Side-chain substitutions in an antibody Fv against a lipoyl-binding domain

The target was a lipoyl-binding domain-containing protein from Lacticaseibacillus saniviri.

Target sequence: MAYFWQEEQADGTTKLGLTTEAQEELGQIKFVDLPDIGDQVTVDEPLFAVEAEKAVLDLDSPITGQVMQVHAALADQPELLNDMSQKQNWVVTVKQPK

Starting Fv, numbered sequentially along each chain: VH: QVQLQESGPGLVKPSETLSLTCTVSGSSLSSYPWHWVRQPPGKGLEGLGVILYAERTYYNSALMSRVTISKDNSKSQVSLKMSSLTAADTAVYYCARLYKLRYLDVWGQGTTVTVSS VL: DIQMTQSPSSLSASLGDRVTISCSASQGIRNRLNWYQQKPDGTVKLLIYYASKLYSGVPSRFSGSGSGTDYTLTISSLQPEDIATYYCQQYGILPLTFGGGTKLEIK

Co-folded model of the target and the binder:
């Protein structure tokens, strides 16, 4: 099961957000423990943590790179990750190595 | 800088309930999970349980019928209650911050609890 | 809960020795394994996280390795300040559980 959708951005970064399947598996998102901008993340190693209605998980990154942006609103509005729109349910952008 | 300070009674009688408080400064209580760990004299570290960001709890299964962890964000306090004490519960009790569900990065100095008649 | 078996329970070594401490989990924990040092005064500090990543400020003589259920802490050249008890701790499945500890003494 793929937890993240990926979308290439005009600036060359990859945006990551939660798939519908992930939203259904987790249920209502209660808290998102975001990475910091500048963090190095590695494929199949922890990216960020979620406390949700149905599960508590440290979610693994689907890609390797450096975190360039975080969806800072999630600190106060974790429910945005349950939104159907990719404009709202994104988490980070990552700059992959060449 | 983040500081954790445990407080509570040093001496408690068997069968009574232990109440400990961890007071947190320099960190938002709601932004991290918080863990309780104990260490009996001459023995190793034993995890008691954790309270997560939104207050979901996970307890050591051997102790879960006797242990309750709670927090009060407005007082910046994490609490441990343990019922039905015996001499085996004599230990140093620590609180610790769980960083991103990965590791305990900040520990309190510990408080000694003795259970004796 | 995941049981963590740590060996040896105590160890005596000379300054400059290479020291190895082992930790075994009752089931796979996907490298979610930390190592802590507890000094004689009771203070506990993180050394290694995620099996092999060195925590900030920890001397490079400390290293971790392993996967699945079997993990190792290595001190490449034992120093006097390394007198302590060492604990492994898993975070693959809550609640967090610790190994029994390895008390390290210098001959």

All structures and binding effects here came from computation, not experiment.

The first design combined heavy-chain Y58L and L101Y with light-chain R30N, and the predicted result against the starting sequence was a loss. Heavy-chain position 58 gave up its contact with target V56. The larger Y101 reached target F31, D33 and E51, but heavy-chain Y53 lost D33, so the new ring may have crowded its neighbour.

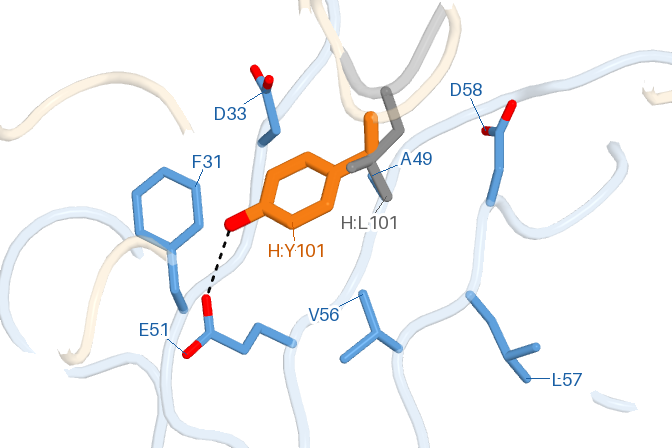
Heavy-chain L101Y near target F31, D33, A49, E51 and V56, with the old side chain gray, the new one orange and target residues blue. These views use one predicted model apiece and draw its polar contacts as dashes; only those that persist from model to model count as bonds in the text.

Introduced together, heavy-chain S30R and L52P and light-chain Y50T improved predicted binding. In CDR-H2, P52 kept target V56 but no longer met E51. The smaller T50 stayed against target E45 and left P46, which heavy-chain R102 and light-chain R32 and Y91 now contacted. Trimming bulk may have let these loops settle closer, though no substitution was isolated. This became the parent sequence.

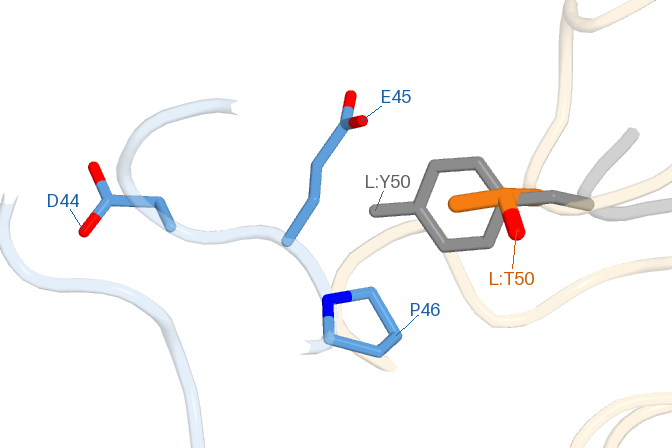
Light-chain Y50T beside target D44, E45 and P46.

Given heavy-chain P52L and Y53F plus light-chain G92N, the Fv was expected to bind far worse. F53 still lay against target F31 and D33 but lacked the hydroxyl to hydrogen-bond with D33. L52 touched target E51 again, while heavy-chain L101 lost target V56 and L57, and light-chain R32 lost its salt bridge to target D58. N92 made no lasting contact.

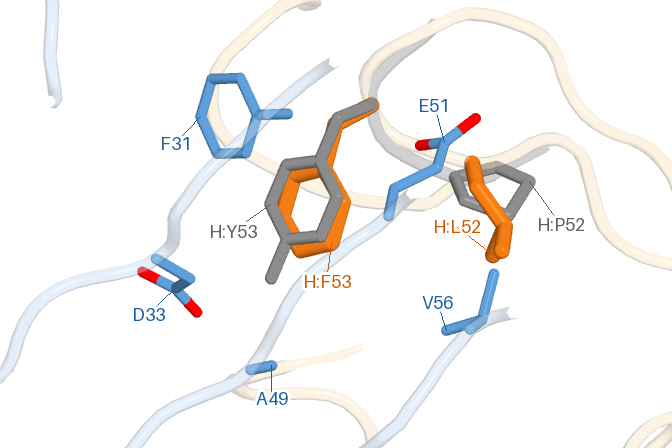
Heavy-chain Y53F and P52L with target F31, D33, A49, E51 and V56.

For heavy-chain R30Q, R56L and R102P, predicted affinity went sharply down, and the complex could not be modelled reliably. In the parent sequence, R56 had hydrogen-bonded to the backbone of target E53, which a leucine side chain cannot do, and R102 had rested against target P46. Proline might also have distorted CDR-H3.

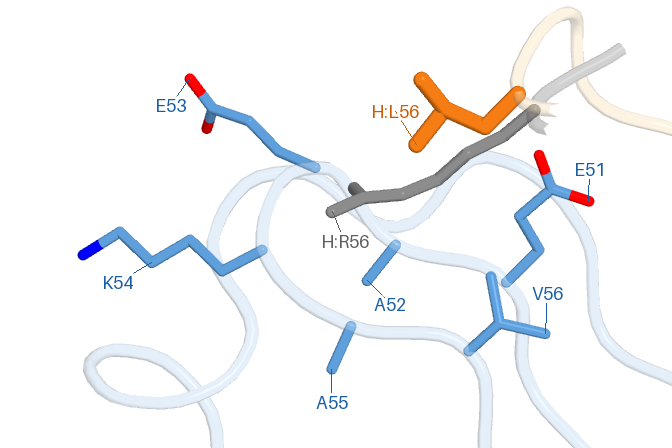
Heavy-chain R56L, laid onto the earlier design's pose, near target E51, E53 and V56.

Compared with the parent sequence, heavy-chain Y99F and K100R with light-chain R32S gave a large predicted loss and no trustworthy binding position. K100 had paired with target D33, and R32 with target D58 and D60. Arginine preserved the charge at 100, but serine could not replace those light-chain salt bridges, making it a plausible suspect.

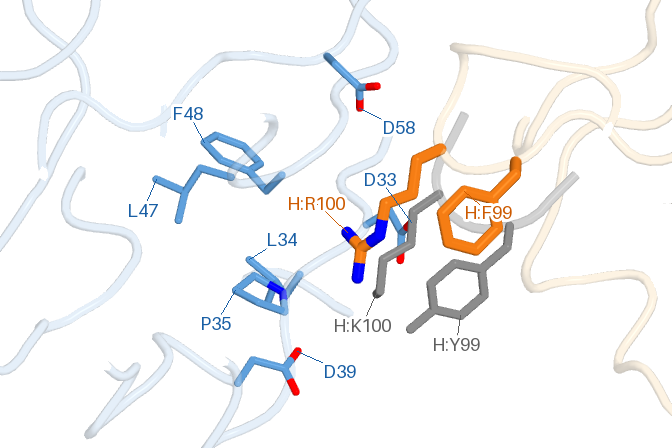
Heavy-chain K100R and Y99F near target D33, L34 and D58.

Heavy-chain R30K and Y53F, introduced with light-chain R30P, were a major setback for predicted binding, again leaving the placement uncertain. Phenylalanine removed the hydroxyl that bonded to target D33, and proline removed a charge that paired with target D60 in the parent sequence. Either could have mattered.

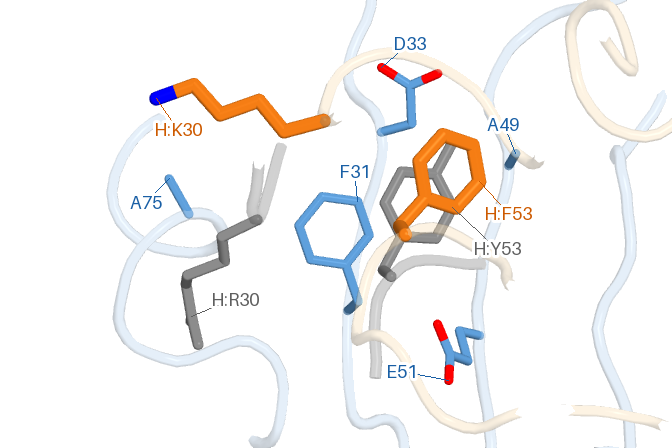
Heavy-chain Y53F and R30K with target F31, D33 and E51.

With heavy-chain R102K alone, the Fv was predicted to bind far worse. Lysine still lay against target P46, and heavy-chain Y53 even added contact with target E51, so the contacts did not explain the drop. Positive charge was apparently not enough, and arginine's broad, flat guanidinium group may have suited this spot better.

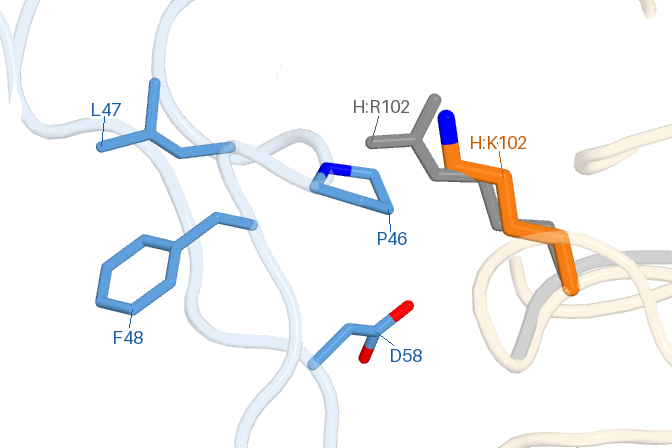
Heavy-chain R102K beside target P46, L47, F48 and D58.

Heavy-chain S31G and R102H with light-chain R30P sent computed affinity steeply down, and no dependable complex emerged. S31 had only grazed target F31 and D33. The other substitutions removed the arginines at target P46 and D60, and the preceding design suggested that losing R102 could be costly by itself.

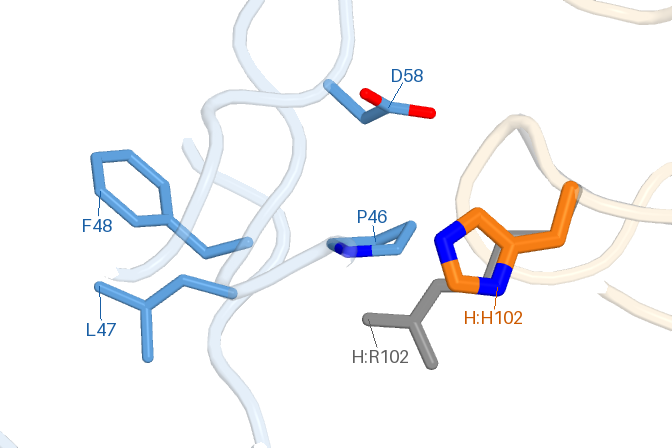
Heavy-chain R102H, laid onto the earlier design's pose, near target P46, F48 and D58.

The predicted outcome for heavy-chain Y53V, Y58H and Y99A was a large loss relative to the parent sequence, with the binding mode unresolved. Y53 had covered target F31 and bonded to D33, Y58 had leaned on target V56, and Y99 had just brushed target D36. Valine offered neither the ring nor the hydroxyl of Y53, though the blame could not be apportioned.

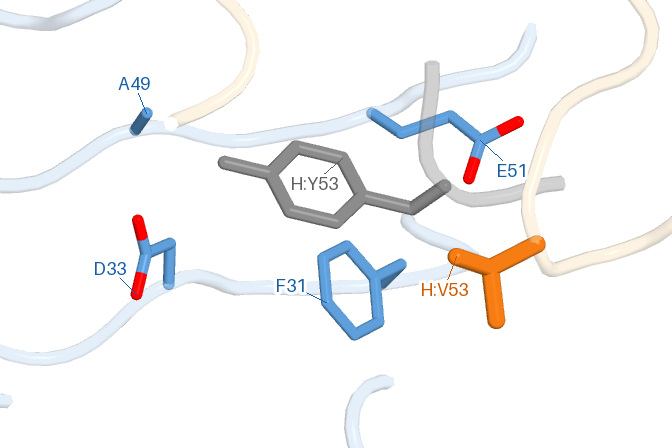
Heavy-chain Y53V with target F31, D33, A49 and E51.

Introducing heavy-chain K100H with light-chain K53H and Y91F improved modelled binding. Both lysines traded salt bridges for histidine hydrogen bonds and close packing, H100 at target D33 and H53 at target E45, although position 100 lost its bond to the target L34 backbone. F91 kept target P46, and heavy-chain R102 gained a bond to that proline's backbone. Compact rings may have fitted these acids better than flexible lysines. All three substitutions entered the parent sequence.

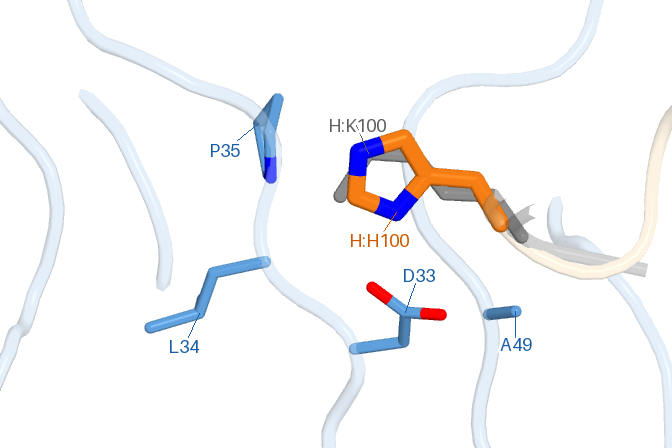
Heavy-chain K100H beside target D33, L34 and P35.

Given only heavy-chain P52A, the Fv was expected to bind better. Alanine kept the contact with target V56, and the gains appeared around it: heavy-chain A54 met target K30, heavy-chain R56 met target V56, and heavy-chain L101 reached target D58. A smaller, less constrained residue probably let the loops seat more closely. A52 was carried into the parent sequence.

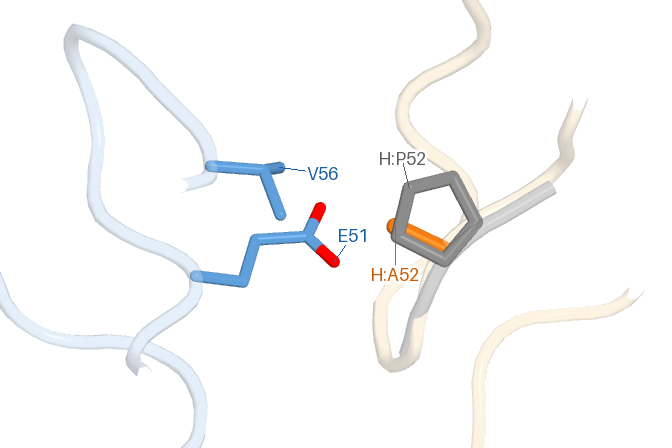
Heavy-chain P52A with target E51 and V56.

For heavy-chain R30S with light-chain R32K and H53K, predicted affinity fell a long way. R32 had spanned target D44, E45, P46, D58 and D60, whereas lysine held only D60. S30 merely skimmed target F31, where arginine had by now been making firm contact. K53 restored a salt bridge to target E45, but that did not rescue the design.

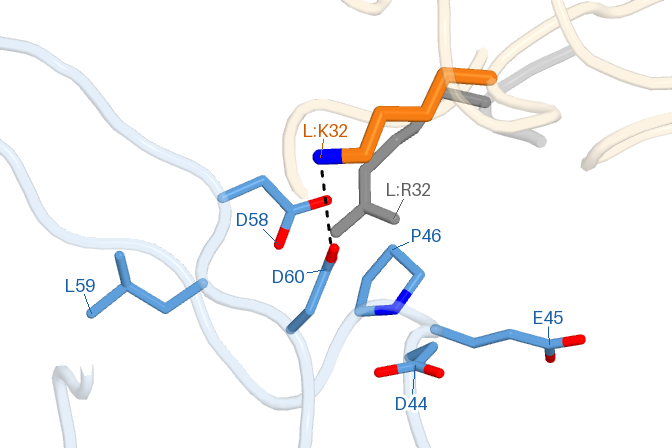
Light-chain R32K near target D44, E45, P46, D58 and D60.

Against the parent sequence, heavy-chain R30S and Y53R with light-chain F91Y produced a large predicted loss. R53 formed salt bridges with target D33 and E51, but heavy-chain A52 lost target V56, and heavy-chain A54 lost its packing against target K30 and E51. The charge pairing may have come at the expense of CDR-H2 fit. S30 again only grazed target F31, while Y91 kept target P46.

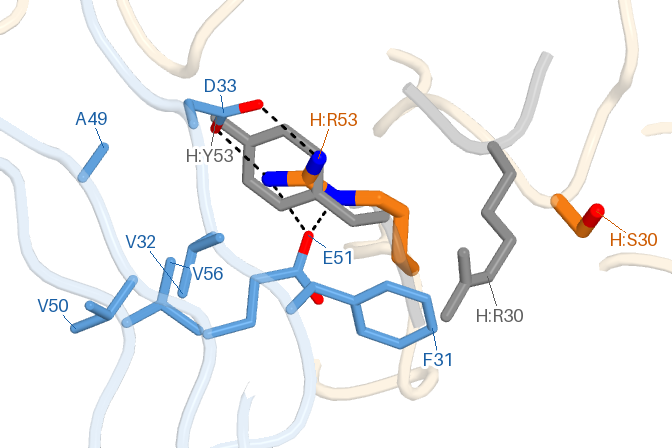
Heavy-chain Y53R and R30S with target F31, D33, E51 and V56.

Introduced as a set, heavy-chain Y53R, A54L and R56S were a severe setback for computed binding. R53 made the same salt bridges, but L54 no longer nestled against target E51 despite keeping its backbone bond. S56 lost the bonds to target E51 and E53 and scarcely reached V56, presumably being too short for that edge of the site.

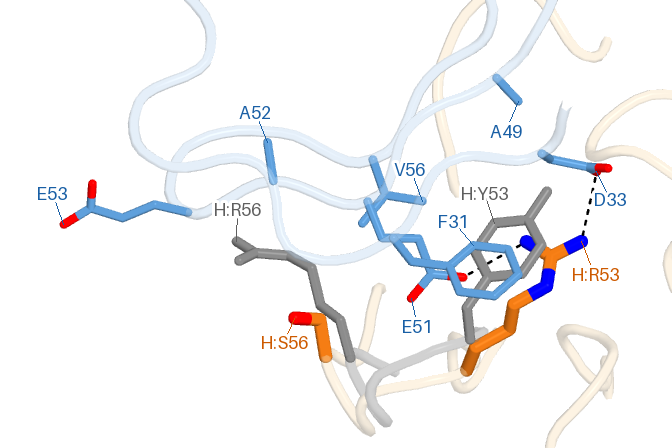
Heavy-chain Y53R and R56S near target D33, E51, E53 and V56.

With heavy-chain A52L as its only substitution, the Fv was predicted to bind far worse. Leucine added contact with target E51, yet heavy-chain R56 and L101 lost target V56, and heavy-chain Y58 lost its hydrogen bond to the V56 backbone. Leucine seemed to act as a wedge, consistent with the gains when this position went to proline and then alanine.

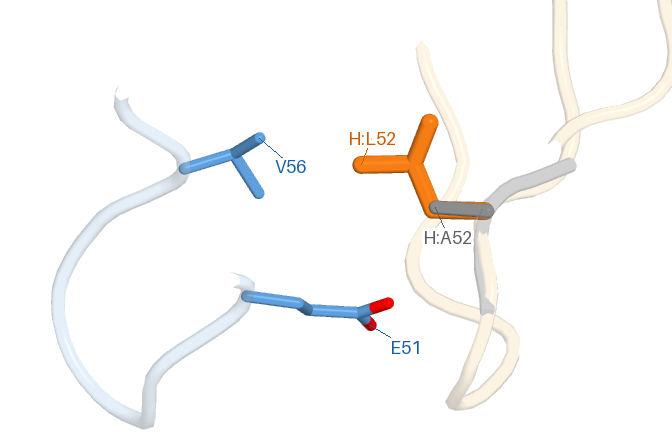
Heavy-chain A52L beside target E51 and V56.

Heavy-chain A52L and H100K with light-chain H53K also drove predicted affinity far down. The lysines recovered their salt bridges to target D33 and E45, but heavy-chain Y58 again lost its bond to target V56, and heavy-chain L101 lost target L57. Since A52L was so damaging alone, this said little about the lysines.

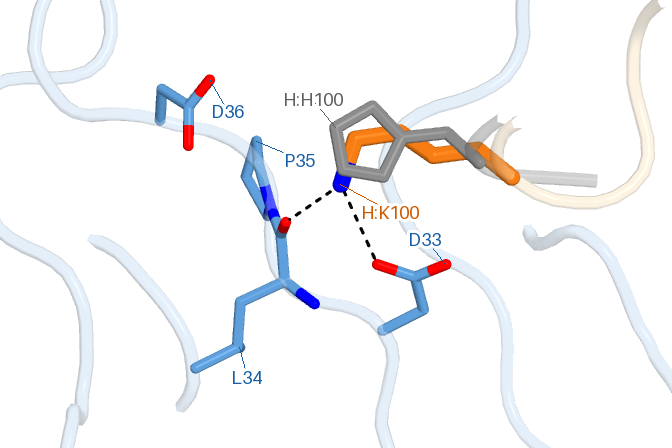
Heavy-chain H100K with target D33, L34, P35 and D36.

For heavy-chain Y99K and L101M with light-chain R32D, the modelled outcome was a large loss from the parent sequence. K99 found no stable partner, and M101 kept target A49 and V56 but missed L57 and D58. D32 lost the salt bridges to target D58 and D60 and barely reached P46. Its negative charge was probably repelled by this acidic patch.

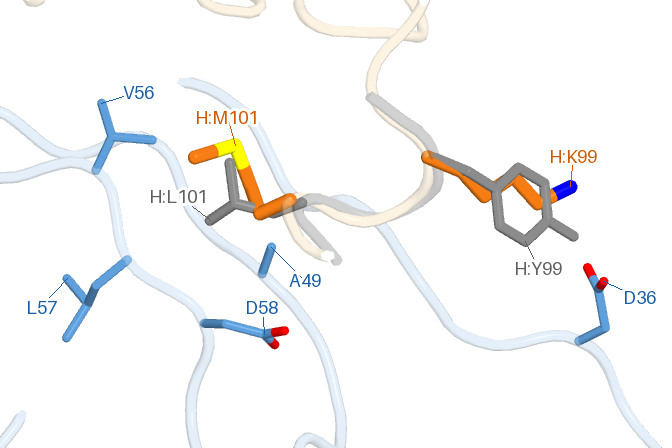
Heavy-chain L101M and Y99K near target D36, A49, V56, L57 and D58.

The best design overall carried heavy-chain S30R, L52A and K100H with light-chain Y50T, K53H and Y91F. It was predicted to bind far better than the starting Fv, with a confidently modelled interface.

Final sequence: VH: QVQLQESGPGLVKPSETLSLTCTVSGSSLRSYPWHWVRQPPGKGLEGLGVIAYAERTYYNSALMSRVTISKDNSKSQVSLKMSSLTAADTAVYYCARLYHLRYLDVWGQGTTVTVSS VL: DIQMTQSPSSLSASLGDRVTISCSASQGIRNRLNWYQQKPDGTVKLLIYTASHLYSGVPSRFSGSGSGTDYTLTISSLQPEDIATYYCQQFGILPLTFGGGTKLEIK

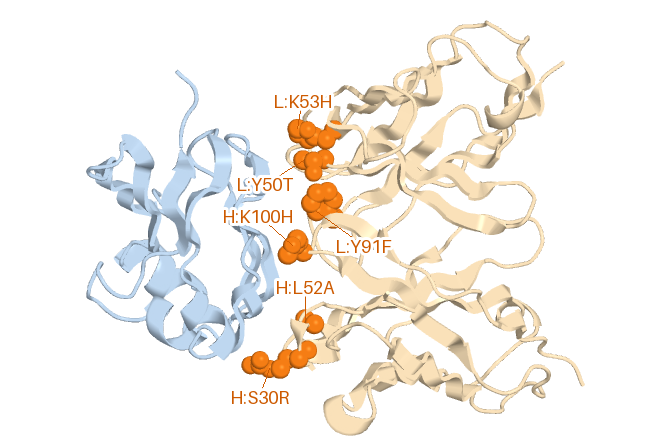
The whole final complex, with the target pale blue, the binder pale orange and side chains that differ from the start as orange spheres.

The predictions favored a close fit around target V56, with a small residue at heavy-chain 52 leaving room for heavy-chain R56, Y58 and L101. They also favored tyrosine at heavy-chain 53, its ring against target F31 and its hydroxyl on D33, while the CDR-H2 backbone bonded to target E51. Arginine was preferred at heavy-chain 102, by target P46, and at light-chain 32, across the acidic patch at target D58 and D60, with light-chain R30 assisting at D60. Histidines at heavy-chain 100 and light-chain 53 appeared to suit target D33 and E45.

The clearest things to avoid, each tested alone, were leucine at heavy-chain 52 and lysine at heavy-chain 102. Designs that replaced heavy-chain Y53 or light-chain R32 also fared poorly every time, though always alongside other substitutions. On this acidic surface, the predictions rewarded side chains that fitted without displacing their neighbours, and extra salt bridges did not make up for a poorer fit.